Target, an antitoxin Xre-like helix-turn-helix domain-containing protein from Bacteroidota: MFILIGSKLKKFISNFEKIRIFRNSISFVMKTVAQPGSNLKSKFNHIDMDSNFSIVLSARKGLHTKVFYDFAEAIKMPERRLAAIMNVSARTISNYKEAQKTLEPLYGEHLLKLISLFEKGEELFGTIDEFNYWLQKPFWNSTEKPSDWLTTGGGVDFLSEELNKMAEGYPG

Starting binder, a 79-residue minibinder: SEKELSELVNKVQELKALVKAGGSYEDQYKVTKEAIKLAEFLVENTDPNDPEERGSWQFYELALIQLEHVAKVLEKKMQ

Predicted complex (target, then binder):
Amino acid sequence: MFILIGSKLKKFISNFEKIRIFRNSISFVMKTVAQPGSNLKSKFNHIDMDSNFSIVLSARKGLHTKVFYDFAEAIKMPERRLAAIMNVSARTISNYKEAQKTLEPLYGEHLLKLISLFEKGEELFGTIDEFNYWLQKPFWNSTEKPSDWLTTGGGVDFLSEELNKMAEGYPG
Amino acid sequence: SEKELSELVNKVQELKALVKAGGSYEDQYKVTKEAIKLAEFLVENTDPNDPEERGSWQFYELALIQLEHVAKVLEKKMQ
């Protein structure tokens, strides 16, 4: 490896440009060829969750409990599992529904972060089924898997950054 | 390798051009399948356990998933 520094820098810059070109090209192809007739973004476009500020405000106003059920159905997740991820019993959620209560702000905020994450996953992977598969596949050299990180707001933020890294092709 | 990455990028640019020009779904599918083979090769020849290769492996794996999704959609359009 004679020209280690210069060669590695040229290789990095060259691969970065190739990755950028690939990303732009595949994004165009997917949007044009695979334009979905329905997706998560369209199902929840009536809720303002475009920023952490918006998510906090939407959760404070009281998120309708129907959103929980609509999301579970849209991502093909059993209601009991979504409740467990949100650290609430399925009975508690059903009691909210029967009492026509809105979700407590903490639960609402977590749910909105999950919806935002799954919208990103659907966009990158093409389908909810492929994103669900990725969530269950262990990280390399680890017993942990992405779905283990869904149980906290910070864990959801970590996964969102991991998806960004995958799309950008960043080293390690 | 860098050669196969360059070939993959060229194939996806070819696919983009076909899509923009309104090329047949059959032609788009053929190019997509060729890109899939390159992505499969890149995944199989990248070691996710090597820290220096892990980022590349993640990128190739996502690329393969995206291309396979495009192929499935094109198959439905050709039916």

The site has two parts. One is a largely hydrophobic helical stretch of the target running from K11 to A34, with F22, I26, V29 and V33 facing the binder. The other lies toward the target's C-terminus and includes L124, F125, E130, W134, the K137 to N141 loop and M166. Binder helix 1 lies along the first part, and helix 3 spans both.

All structures and binding effects here are computed estimates, with no experimental test behind them. Each variant is built on the baseline, the best design so far, and compared with it. Substitutions always refer to binder residues.

## Variant 1: V12Q, Q13E

The predicted consequence of V12Q with Q13E for complex formation is little or no change. On helix 1, Q12 keeps the valine's packing against target F22, S25 and I26 and adds hydrogen bonds to S25. E13 still rests on target I21 and also bonds to S25. The new bonds may only repay the cost of taking polar groups out of water. The baseline stays.

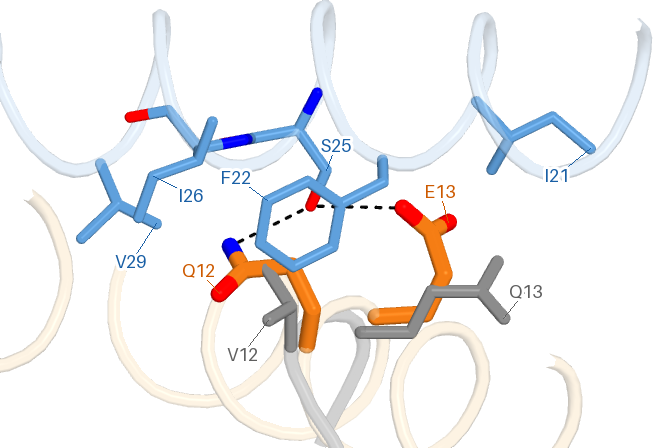
V12Q and Q13E beside target I21, F22, S25 and I26, with old side chains in gray, new ones in orange and target residues in blue. Here and below, any dashes link polar atoms that lie close in one sampled model; the text counts only contacts that most of the models share.

## Variant 2: W57Y

The W57Y variant is predicted to bind more strongly. On helix 3, the tryptophan only grazes target W140, and the smaller tyrosine makes no lasting target contact. Elsewhere, binder V19 picks up target V29. These contacts do little to explain the gain, which may be indirect. W57Y enters the baseline.

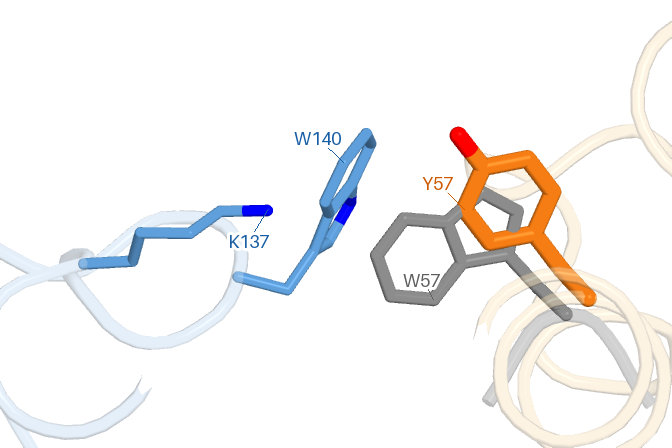
W57Y with target K137 and W140.

## Variant 3: V9E, K77R

Against the baseline, the V9E, K77R variant loses on predicted affinity. V9 packs against target K18 and I21, whereas E9 leaves both for F22, and nearby binder L5 and S6 also lose K18. At the end of helix 3, R77 keeps the lysine's contact with target V33 and adds a hydrogen bond to its backbone. A carboxylate against an aromatic ring is the likelier liability, though the pair is not separated. Neither is kept.

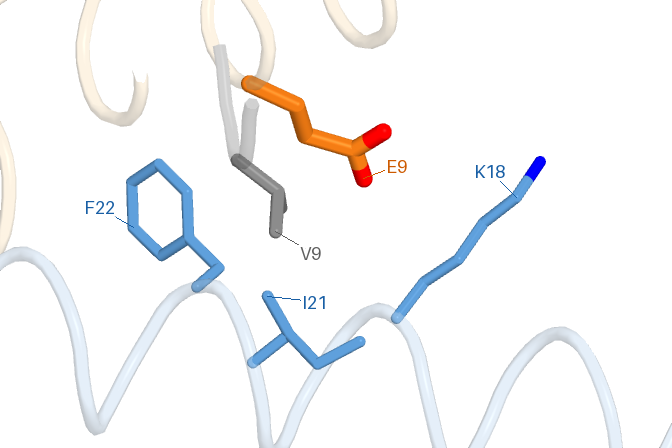
V9E with target K18, I21 and F22.

## Variant 4: K20R

K20R is modeled as a neutral change. Lysine and arginine both lie against target F28 from helix 1, and either offers a long aliphatic stem and a positive tip to the ring. The baseline keeps K20.

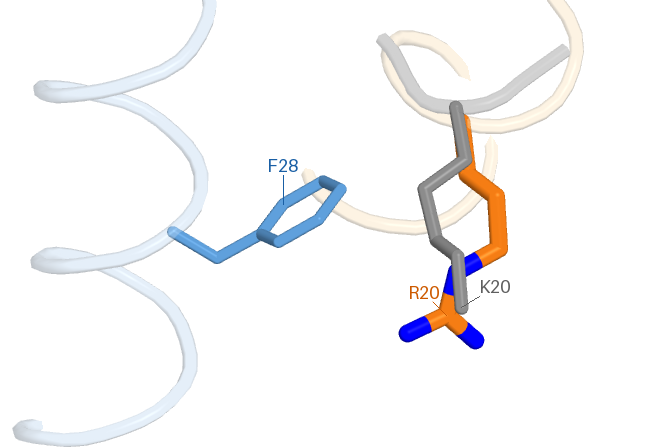
K20R with target F28.

## Variant 5: Q66I

The binder with Q66I is expected to hold the target far less avidly than the baseline. Q66, in the middle of helix 3, packs against target I26 and M30 and hydrogen-bonds to the backbone of L124, linking the two parts of the site. Isoleucine retains the packing but cannot make the bond, and neighboring binder L67 loses target I26. The amide probably matters because it satisfies a backbone group in otherwise greasy surroundings. Q66 stays.

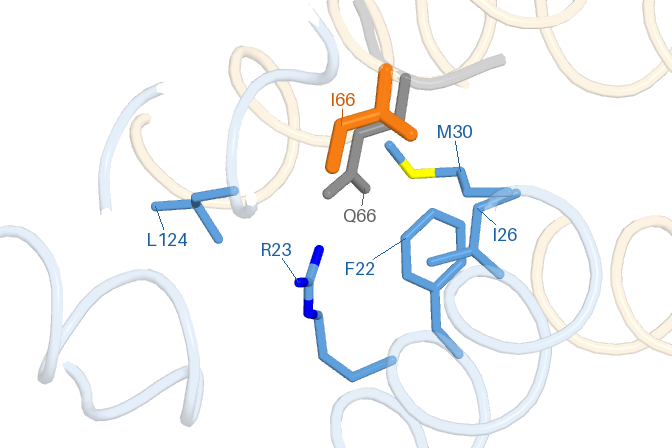
Q66I with target I26, M30 and L124.

## Variant 6: K16W

For K16W, the computed effect on complex formation is a large loss. K16 on helix 1 lies along target S25 and F28. With tryptophan there, the binder has no reliable modeled placement, so new contacts cannot be read. A rigid indole may not fit where the slender lysine does. The substitution is dropped.

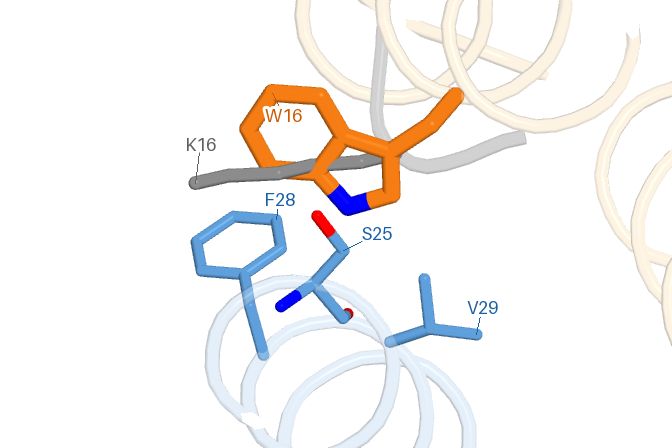
K16W, laid onto the earlier design's pose, with target S25, F28 and V29.

## Variant 7: E2D, H69N

The E2D, H69N variant is predicted to bind less strongly. Near the binder's N-terminus, D2 forms a hydrogen bond to target N15, which E2 only brushes. On helix 3, H69 packs against target G126, while the smaller N69 merely skims that region. The lost packing may outweigh a new bond at the edge of the site, but either substitution could be responsible. The baseline is unchanged.

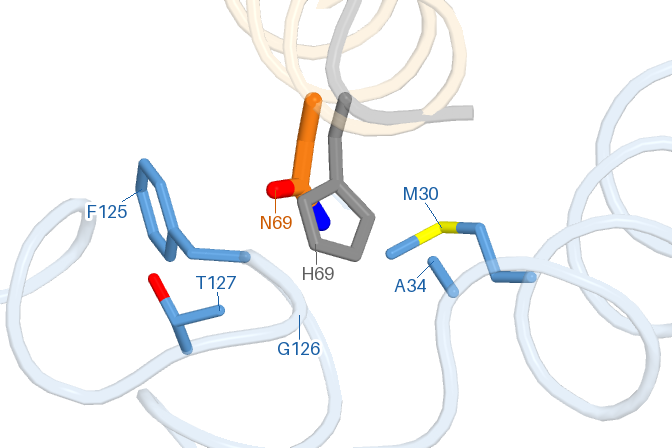
H69N with target M30, A34, F125, G126 and T127.

## Variant 8: K16S, R54Y

K16S with R54Y falls behind the baseline in predicted affinity. S16 still touches target S25 but no longer reaches F28, and binder V19 loses target V29. On helix 3, Y54 packs against target W140 as the arginine does. Read alongside K16W, this suggests that position 16 needs length without bulk, although R54Y may share the blame. Both are set aside.

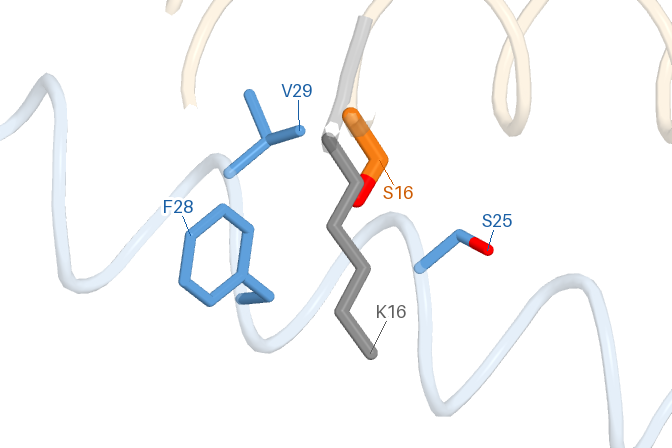
K16S with target S25, F28 and V29.

## Variant 9: L5F, N10K

L5F with N10K is modeled as a weaker binder. Early in helix 1, F5 keeps the leucine's contact with target K18 and extends to I19. Position 10 has no stable target contact as either residue. Binder V19 loses target V29, and binder P48 loses its backbone hydrogen bond to target W140. The local contacts do not explain the decline, and the pair is not carried forward.

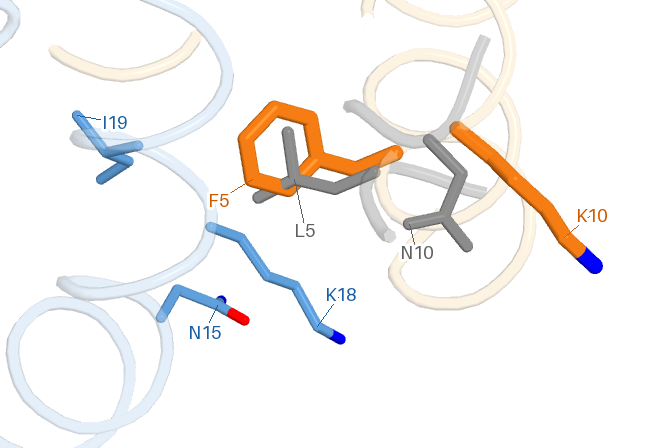
L5F and N10K with target N15, K18 and I19.

## Variant 10: F59R

With F59R, the binder is expected to bind less avidly than the baseline. F59 on helix 3 sits among target I19, F22, A167 and G169. Arginine keeps G169 and hydrogen-bonds to the backbone of Y170, but gives up the rest. That bond seems a poor exchange for an aromatic ring filling a hydrophobic hollow. F59 stays.

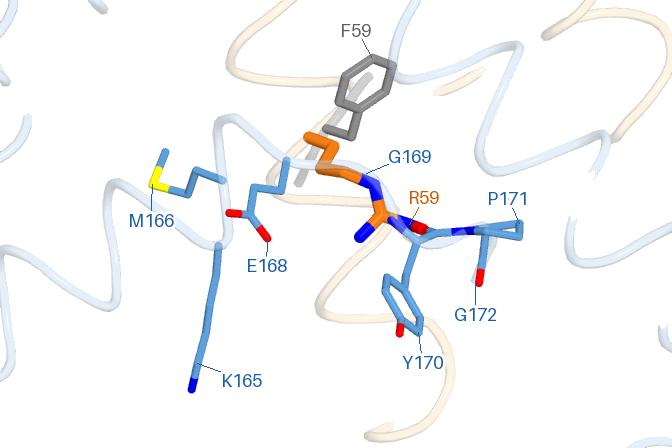
F59R with target M166, G169, Y170 and P171.

## Variant 11: L5F, E61L

The predicted result of L5F with E61L is a gain in complex formation. F5 now packs against target I19 and F22 as well as K18. On helix 3, L61 trades the glutamate's salt bridge to target K137 for packing on K137 and W134. Binder Q58 gains a hydrogen bond to W134, and binder V9 reaches target F22.

Covering nonpolar surface is plausibly worth more here than an exposed ion pair. Since L5F also appears in variant 9, the partner substitution evidently matters, but neither is tested alone. The V19 and P48 contacts lost in that variant are lost here too, so they look dispensable. Both substitutions enter the baseline.

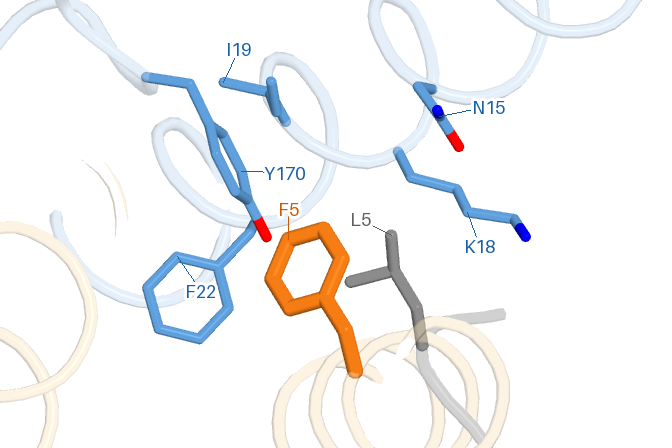
L5F with target K18, I19 and F22.

## Variant 12: L62D, I65L

The L62D, I65L variant is predicted to bind much less strongly. At the center of helix 3, L62 packs against target L124, F125 and M166. D62 keeps only M166 of these and hydrogen-bonds to W134, while binder Q58 loses its own bond to that residue. L65 retains the isoleucine's contacts with target F125, Y133 and W134 but loses E130. Burying a charge in a hydrophobic patch is the likely main cost, though I65L may contribute. Neither is kept.

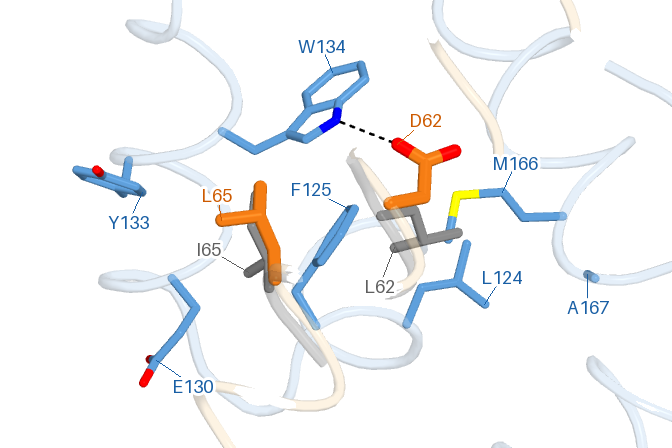
L62D and I65L with target L124, F125, Y133, W134 and M166.

## Variant 13: R54H, H69R

Against the baseline, the R54H, H69R variant wins on predicted affinity. H54 keeps the arginine's packing on target W140, adds F139 and hydrogen-bonds to the F139 backbone. Farther along helix 3, H69 in this baseline touches target M30 and E130, whereas R69 lies against T127 and E130. Histidine may suit the loop by combining a compact ring with a polar group, and arginine brings positive charge near the acidic E130. The credit cannot be divided, and both enter the baseline.

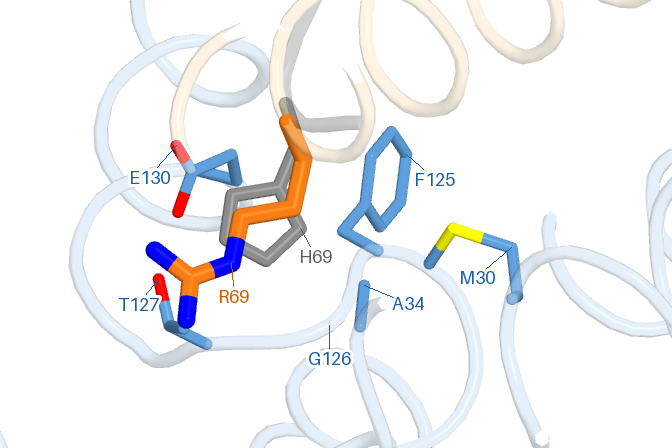
H69R with target M30, T127 and E130.

## Variant 14: F59Y, L74F

F59Y with L74F is computed to leave binding about the same. Y59 preserves the ring's packing against target I19, F22 and G169, in keeping with the need for an aromatic residue suggested by F59R. Late in helix 3, F74 touches target V33 just as the leucine does. The added bulk finds no new partner, and the baseline stays.

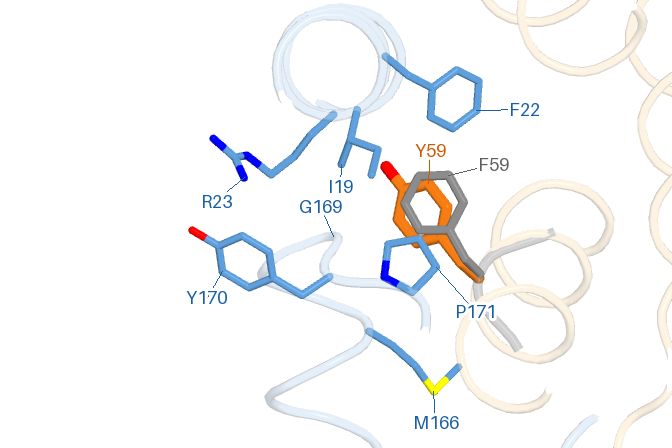
F59Y with target I19, F22 and G169.

## Variant 15: K16R, Q58R

The binder with K16R and Q58R is expected to bind far less avidly than the baseline. R16 keeps the lysine's contacts with target S25 and F28 and adds a hydrogen bond to the N24 backbone. Q58 bonds to target W134 and packs against W134, F139 and M166. R58 abandons these for a salt bridge with target E162, close to the like charge of K165, and binder H54 loses target F139. The disruption around position 58 is the more plausible cause, although K16R is not cleared. Both are dropped.

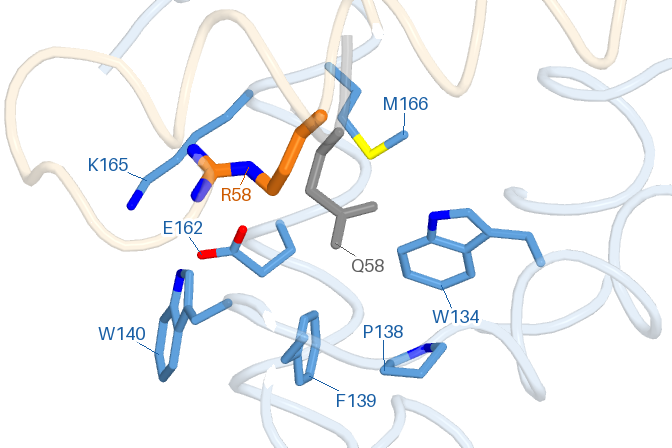
Q58R with target W134, F139, E162, K165 and M166.

## Final design and what the target wants

The best design overall is variant 13, carrying L5F, R54H, W57Y, E61L and H69R. It is predicted to bind far better than the starting binder, and its interface is modeled with confidence.

Final sequence: SEKEFSELVNKVQELKALVKAGGSYEDQYKVTKEAIKLAEFLVENTDPNDPEEHGSYQFYLLALIQLERVAKVLEKKMQ

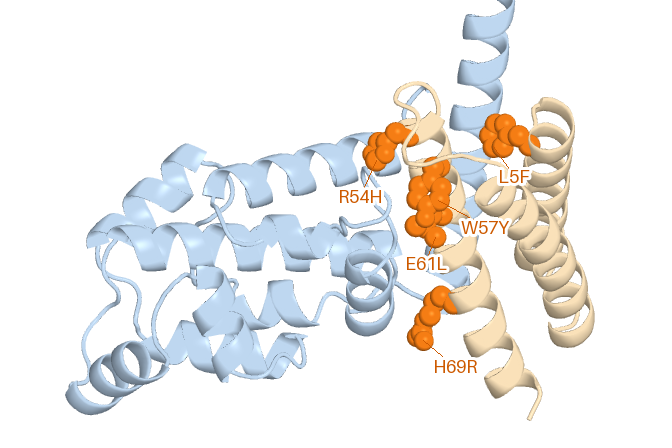
The final complex, with the target in pale blue, the binder in pale orange and side chains that differ from the start as orange spheres.

The predictions favor a broad hydrophobic face. Binder F5, L8, V9, V12 and F59 gather around target F22, with position 59 best left aromatic. L15, V19, V70, V73 and L74 cover target V29 and V33, while nonpolar L61, L62 and I65 cover the patch formed by target L124, F125, W134 and M166.

The favored polar residues both pack and hydrogen-bond: Q66 to the target L124 backbone, Q58 to W134 and H54 to the F139 backbone. The best design also keeps a long, slender lysine at 16 against target F28, has tyrosine in place of tryptophan at 57, and sets R69 and K72 near target E130. Positions 12, 13, 20 and 74 appear to tolerate the alternatives tried.

The models argue against losing the amide at 66, tryptophan at 16 and arginine at 59. Less firmly, since the evidence comes from paired substitutions, they disfavor acids at 9 and 62, arginine at 58 and short side chains at 16 and 69. Across these variants, a new hydrogen bond or salt bridge generally does not make up for lost hydrophobic packing.